The target was a DUF5615 domain-containing protein.

Target sequence: MKFLVDENTGIKVSHFLSEQGYDSVSATEKFLGFTDKVILKKAEQEKRIVITNDKDFGDLIFYHGLNSRGVVLLRLVDESVQNKIKIIKILLEKHQDKIKGNFVVVSENNIRVRKL

Starting nanobody binder (both chains numbered sequentially): EVQLVESGGGLVQPGGSLRLSCVGSGRGYSDYSLGWYRQAPGQEPEFLARIFTSGGTDYADSVKGRFTISRDLAKSTVYLQMDYLKPEDTAVYYCNAFNVSTLEQAWGQGTQVTVSS

Computed backbone of the complex, before any changes:
Amino acid sequence: MKFLVDENTGIKVSHFLSEQGYDSVSATEKFLGFTDKVILKKAEQEKRIVITNDKDFGDLIFYHGLNSRGVVLLRLVDESVQNKIKIIKILLEKHQDKIKGNFVVVSENNIRVRKL
Amino acid sequence: EVQLVESGGGLVQPGGSLRLSCVGSGRGYSDYSLGWYRQAPGQEPEFLARIFTSGGTDYADSVKGRFTISRDLAKSTVYLQMDYLKPEDTAVYYCNAFNVSTLEQAWGQGTQVTVSS
């Protein structure tokens, strides 16, 4: 699986995914200064699953009806980098089959999934 | 569950203006982003404008500068102000509400806009 981690979610999340052996890019490192729509086009072209904690960016992805490789929207009470990494690790270990081709909303206690 | 009803459509001459309204009913209206779409006969639905729960907006390039989305949360209403209307704006206009946290979505029944001499 390939990932794109948006600027608001953070560069350290992308680095964690790379350390786990995934092809992960950070919007901060690779697409600095690009609009959300351009970032979405690049994620689709590169066949990347988008990880974001931005409700508006998640909403943008959903209502445009794009054929994305998948979206993970983090809706966390604890927005620390450590908690983001913890939740993503659990998602990949226990729910990896739910990510590809789906819009996934994940909190500390809940996962919601809708097919894209 | 939010339910949506559009109004304000009608016949207008080229260059004219219309304001569409979409009244929502149900709990949690402020938790929904709100948008407008249109569909002409034989064509795919086209995204026009969206107002996010944050109040930020997004517009399709085809209508940017001519259409303005706004909302009144106290009245549970989203508006589409349409200026400088052209014959190609003729379509059925639909409003949409989406809660990205719950993945709940609602559509209105549509209102006809016809731009013609």

The structures and the effects of every sequence change were inferred by computation, not measured.

## Step 1: Y59D

Binder Y59, in CDR2, hydrogen-bonded through its backbone to target K37. The predicted binding call for Y59D was no change, and the starting design remained the baseline. The aspartate only grazed K37, so neither the tyrosine ring nor that bond seemed to matter much.

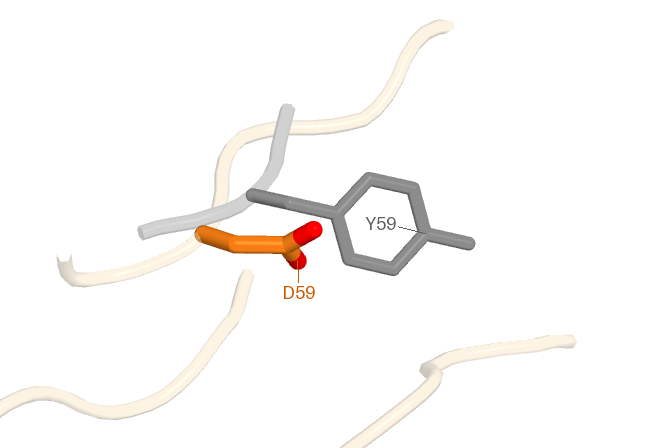
Y59D with the old side chain gray and the new one orange; target residues, blue in these close-ups, are too distant to appear. Only one of the repeated predictions is pictured each time, with dashes for its possible hydrogen bonds; a bond that most other predictions lack is treated as absent in the text.

## Step 2: L34M, F52L, S101V, T102K

Binder F52 lay against target D56, D59, L60 and Y63, while L34 had no steady contact. In CDR3, S101 brushed target K55, R75, V105 and R112, and T102 brushed R112. Together the swaps were predicted to favor binding, and all four entered the baseline.

Binder L52 kept D56 and D59, and V101 settled against K55 and R75. M34 and K102 still made little or no contact. Valine may have suited the aliphatic stems of those basic residues, but no swap could be credited individually.

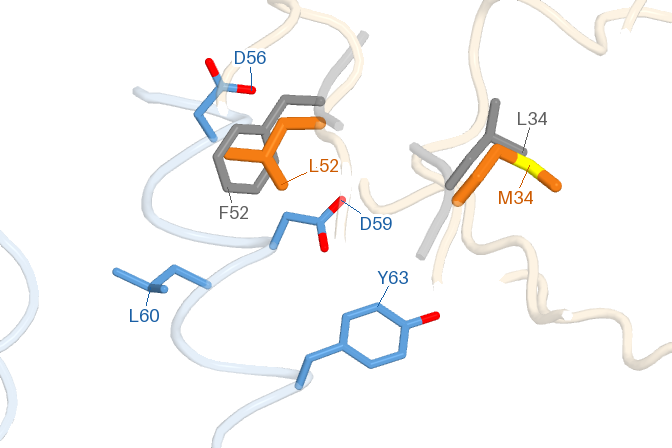
F52L and L34M, with target D56, D59, L60 and Y63.

## Step 3: R50G

Binder R50, in CDR2, formed a salt bridge with target D59 and rested on Y63. Per the model, R50G probably enhanced recognition of the target, and it was carried forward.

Glycine hardly reached Y63, but binder S33 and the M34 backbone now hydrogen-bonded to that tyrosine. Binder L52 traded target D59 for L60, while V100 lost D59 and V101 lost R75. Removing the long arginine may have let Y63 nestle against CDR1, outweighing the lost salt bridge.

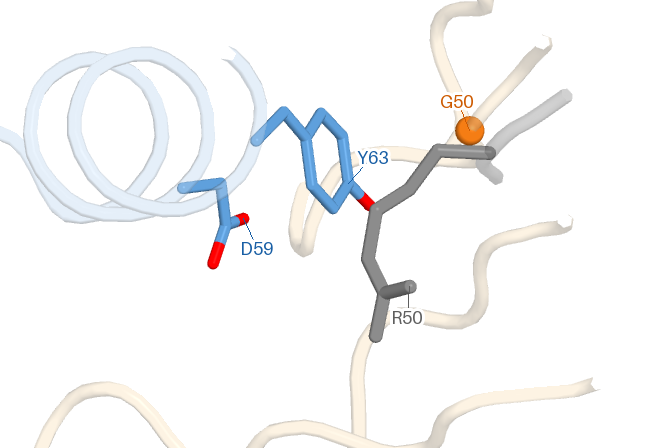
R50G, with target D59 and Y63.

## Step 4: D58F, V100I, V101L, L103F

Binder D58 had a salt bridge to target K37, a hydrogen bond to H64 and contact with L60. V100 touched target K55, G58, L73 and F103, and V101 touched K55. Binder L103 sat on target F103, V105, R112, V113 and R114, with a backbone bond to R114. The variant's predicted affinity sank below the baseline, so it was dropped.

Binder F58 lay on target L60, Y63 and H64 without the polar bonds. I100 and L101 gained backbone bonds to target D59 and R112, respectively, but position 103 lost its bond to R114, and CDR1 lost its bonds to Y63. The extra hydrophobic bulk apparently did not repay these losses, though no single swap could be blamed.

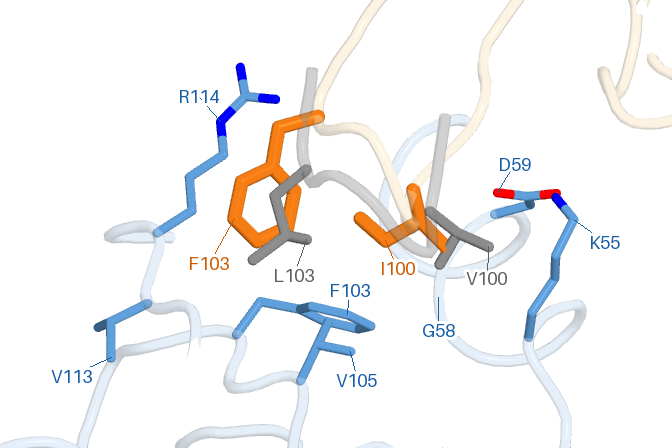
L103F and V100I, with target K55, G58, D59, F103, V105, V113 and R114.

## Step 5: N96D

Binder N96, at the base of CDR3, only skimmed target F62. The computed binding call for N96D was a loss, and the asparagine stayed.

The aspartate touched and hydrogen-bonded to target Y63, which lost its contacts with binder L52 and the M34 backbone. Some packing returned elsewhere, on target D59 and R75. A negative charge beside these aromatic rings may have been costly to shield from water, or may have drawn Y63 out of position.

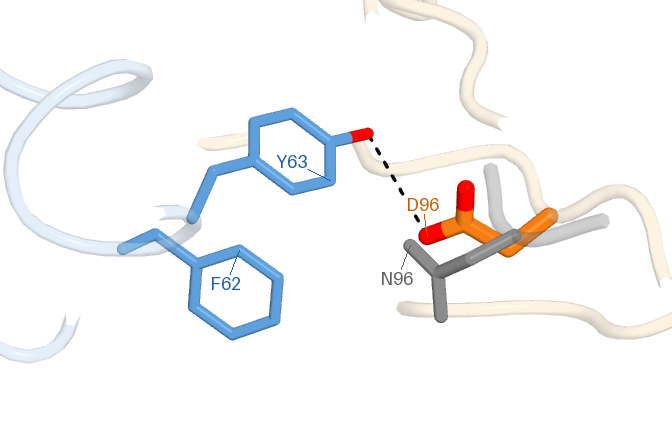
N96D, with target F62 and Y63.

## Step 6: S54V, D58E, V101T, L103V

Binder S54 hydrogen-bonded to target D56 through both side chain and backbone. Binder D58 held target K37, L60 and H64, V101 touched K55, and L103 covered the target strands around V105 and R114. The combination was predicted to strongly disfavor binding and was discarded.

No reliable binding pose emerged, leaving no new contacts to interpret. Shortening binder L103 or crowding position 54 could have contributed, but the causes could not be separated.

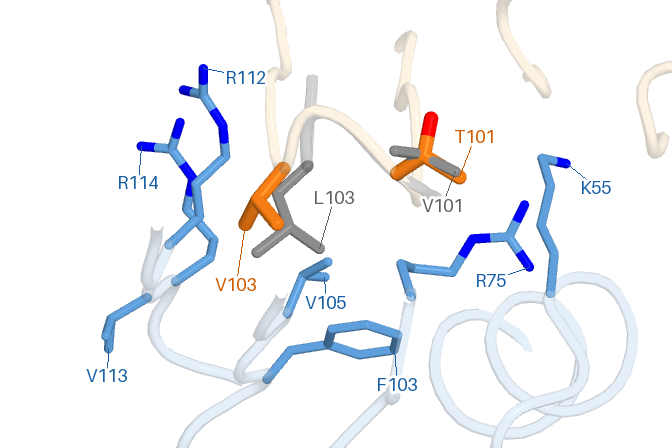
L103V and V101T, with target K55, R75, F103, V105, R112, V113 and R114.

## Step 7: S54G

Binder S54 still offered both its hydroxyl and its backbone to target D56. In the model, S54G probably improved recognition of the target, and it joined the baseline.

Glycine retained only the backbone bond. The contacts did not explain the gain, although glycine's conformational freedom might have eased the CDR2 turn against D56.

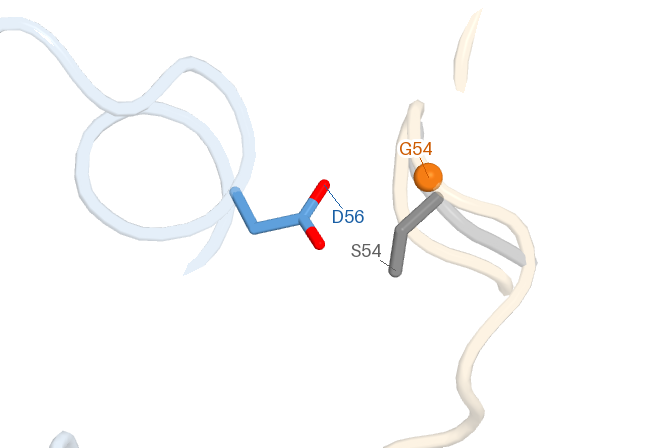
S54G, with target D56.

## Step 8: N96T

Binder N96 had only its faint contact with target F62. The N96T variant's predicted affinity stayed about level with the baseline, which kept asparagine.

Threonine lightly touched target Y63. That tyrosine gained contacts with binder S33 and Y37 while losing those with M34 and L52. Since threonine was tolerated and aspartate was not, charge seemed the likelier problem in step 5.

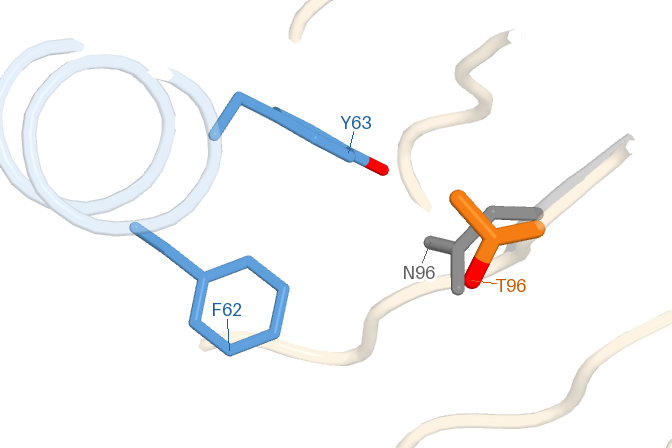
N96T, with target F62 and Y63.

## Step 9: T53V

Binder T53 leaned on target K55, made backbone hydrogen bonds to D56 and D59, and also bonded to D59 through its side chain. The modelled binding call for T53V was a loss, so threonine was retained.

Valine kept K55 and the backbone bond to D59 but lost the other bonds, despite added packing on target Y63 and H64 elsewhere. Valine has nearly threonine's shape, which pointed to the missing hydroxyl, a good partner for the D59 carboxylate.

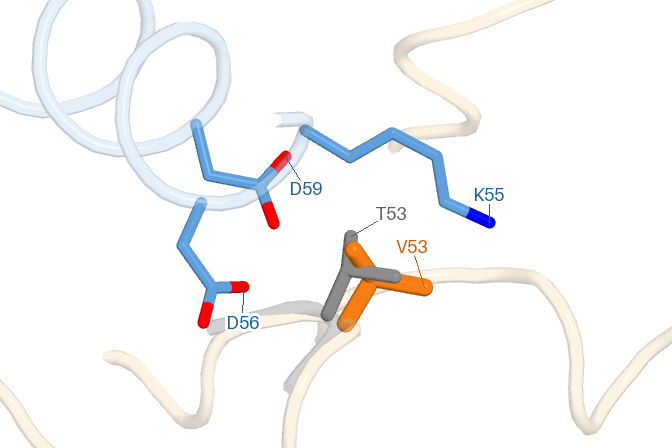
T53V, with target K55, D56 and D59.

## Step 10: S33M, K102D, L103W, E104W

Binder S33 hydrogen-bonded to target D59 and Y63. K102 and E104 had slight contact with target R112 and R114, respectively, and L103 occupied its patch on the strands. These swaps were computed to disfavor binding heavily, and none was kept.

Binder M33 pressed on D59, F62 and Y63 without hydrogen bonds. W103 touched target F103, R114 and L116, giving up V105, R112, V113 and the backbone bond, while W104 found no steady partner. Binder Y59 and V100 lost target K37 and L73, respectively. D102 gained a salt bridge to R112, apparently too little to offset the disruption.

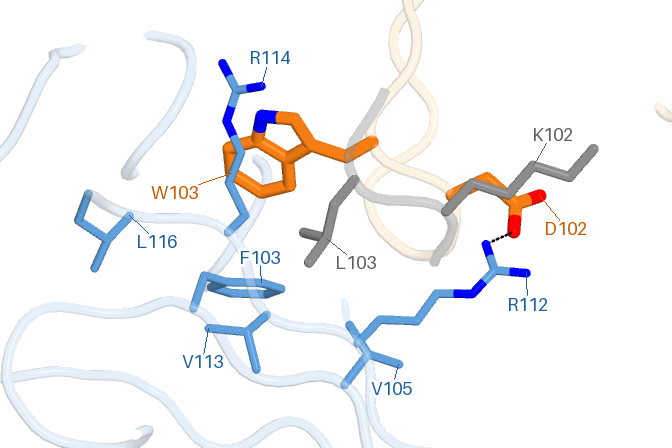
L103W and K102D, with target F103, V105, R112, V113, R114 and L116.

## Step 11: L52P, G54T, D58N, F98Y

Binder L52 contacted target D56, L60 and Y63, and the G54 backbone bonded to D56. Binder D58 engaged target K37, L60 and H64, and F98 rested on F62. Per the model, this set probably impaired recognition severely, and the baseline stood.

The complex could not be placed with confidence. Proline might have distorted CDR2, and asparagine could not supply the charge for the K37 salt bridge, but neither effect was tested alone.

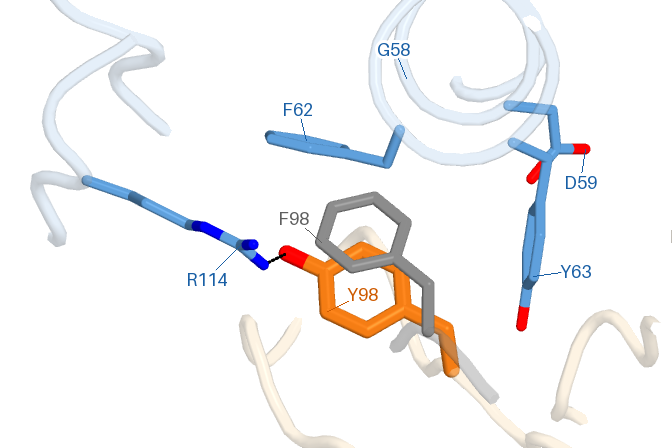
F98Y, with target G58, D59, F62, Y63 and R114.

## Step 12: S33L

Binder S33, in CDR1, had its hydrogen bonds to target D59 and Y63. The S33L variant's expected affinity fell far below the baseline, and the swap was rejected.

Leucine touched the same residues but bonded to neither, while binder D58 picked up packing on target K37 and H64. As with methionine in step 10, a larger nonpolar group had replaced a hydroxyl beside a carboxylate. This swap alone caused a large predicted loss, suggesting that the site needed a small polar residue.

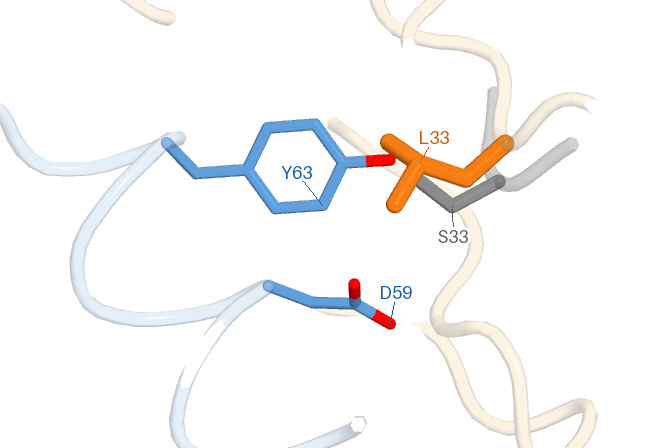
S33L, with target D59 and Y63.

## Step 13: Q105L

Binder Q105, late in CDR3, lay against target F62 and R114. The predicted binding call for Q105L was a gain, and leucine became part of the baseline.

It kept only F62, but binder F98 now also reached target F103 and L116. Binder V100 lost target F103, and T53 lost its backbone bond to D56. Leucine probably suited the aromatic face of F62 better than an amide did, and may have helped F98 settle into a hydrophobic cluster.

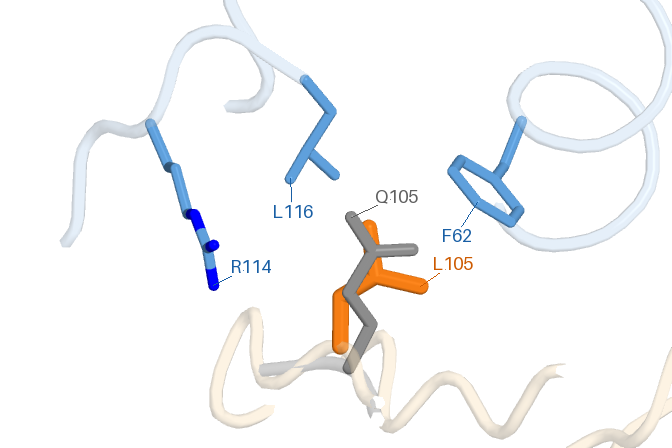
Q105L, with target F62, R114 and L116.

## Step 14: Y59I

Binder Y59 reached target K37 through a backbone hydrogen bond. Y59I was predicted to have a neutral influence on binding, and tyrosine remained.

Isoleucine preserved the bond. Together with step 1, this suggested that the target was largely indifferent to the side chain here.

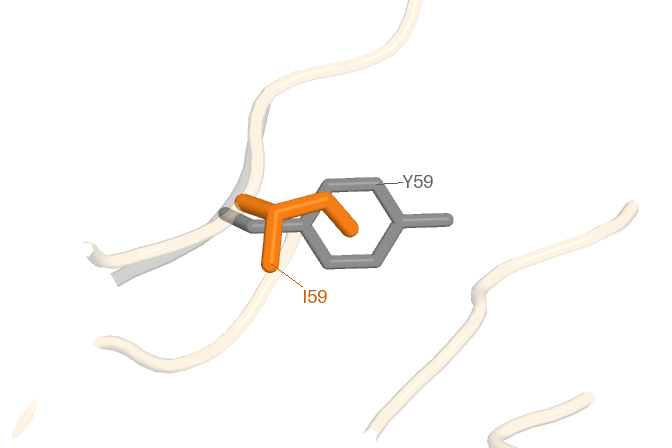
Y59I, with no target residue near enough to be drawn.

## Step 15: M34V

Binder M34 met target Y63 through a backbone hydrogen bond. According to the model, M34V probably left recognition intact, and the baseline kept methionine.

Valine made the same bond. This side chain usually points into a nanobody's core, which would explain why another hydrophobic residue served about as well.

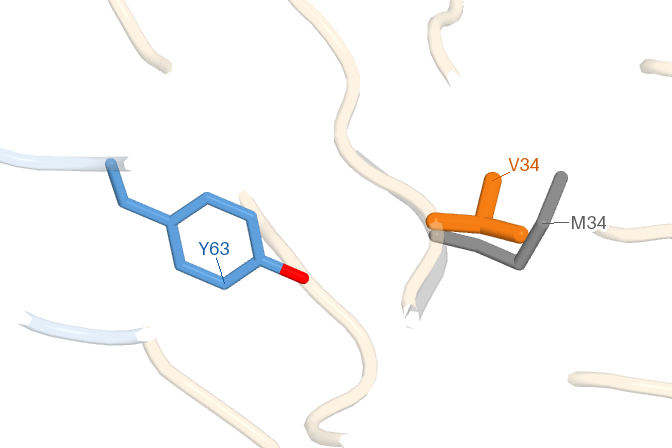
M34V, with target Y63.

## Step 16: F98K

Binder F98 sat among target F62, F103 and L116. The F98K variant's predicted affinity dropped far below the baseline, so phenylalanine stayed.

No trustworthy pose was obtained. Lysine presumably removed the ring that filled this hydrophobic site and put a charge where it had little access to water.

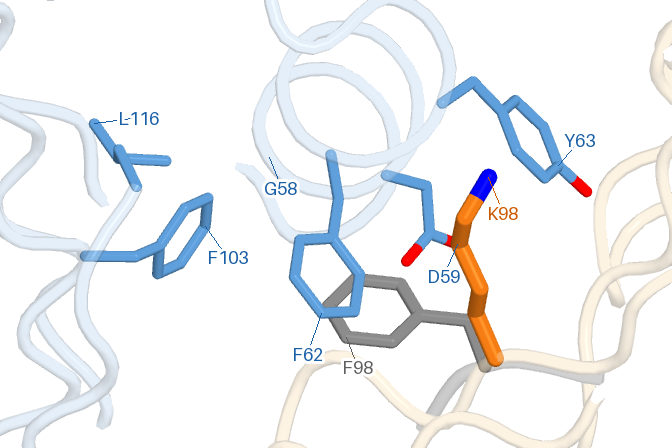
F98K, with target G58, D59, F62, Y63, F103 and L116.

## Step 17: L52F, G54S, V101S, L105E

Binder L52 touched target D56, L60 and Y63, and the G54 backbone bonded to D56. V101 lay on target K55 and R75 with a backbone bond to R112, and binder L105 rested on F62. The computed binding call was a large loss, and the swaps were not adopted.

Three of them restored starting residues. Binder F52 added target D59, S54 bonded to D56 by its side chain instead, and S101 barely reached its neighbors. E105 kept F62 and formed a salt bridge with R114. Binder T53 lost K55 and its backbone bond to D59, while contacts with D59 also shifted from S33 to V100. Undoing earlier gains probably contributed, and the new salt bridge did not compensate.

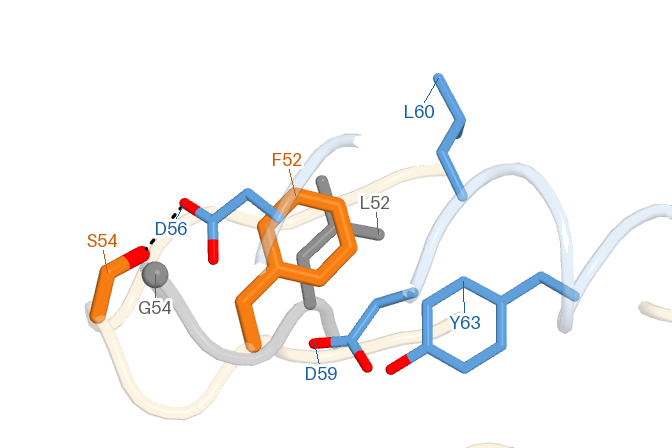
L52F and G54S, with target D56, D59, L60 and Y63.

## The resulting design

The best design was the baseline set in step 13, carrying L34M, R50G, F52L, S54G, S101V, T102K and Q105L. It had a confidently modelled interface and was predicted to bind far better than the start.

Final sequence: EVQLVESGGGLVQPGGSLRLSCVGSGRGYSDYSMGWYRQAPGQEPEFLAGILTGGGTDYADSVKGRFTISRDLAKSTVYLQMDYLKPEDTAVYYCNAFNVVKLELAWGQGTQVTVSS

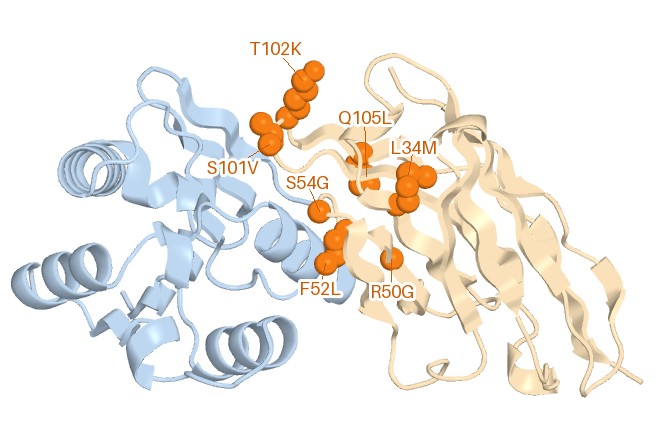
The final complex, with the target pale blue, the binder pale orange and side chains that differ from the start as orange spheres.

## What the target wanted

Along the target helix bearing D56, D59 and Y63, the predictions favored small binder residues: hydroxyls at S33 and T53 to bond with D59, and glycine at 50 and 54. Binder F47 and L52 supplied packing around Y63, and D58 paired with target K37 and H64, although D58 was never swapped alone.

Around target F62, F103 and L116, they favored hydrophobic side chains, namely binder F98 and L105. Binder V100, V101 and L103 covered target K55 and the neighboring strands. Larger or smaller replacements for L103 appeared only in combinations that fared worse, so the case for leucine there was suggestive.

Binder positions 34 and 59 tolerated the single swaps tried. The predictions argued against nonpolar residues at 33 or 53, aspartate at 96 and lysine at 98. Salt bridges alone were a poor guide: removing the one at binder R50 helped in the model, and new ones to target R112 or R114 did not rescue the variants that carried them.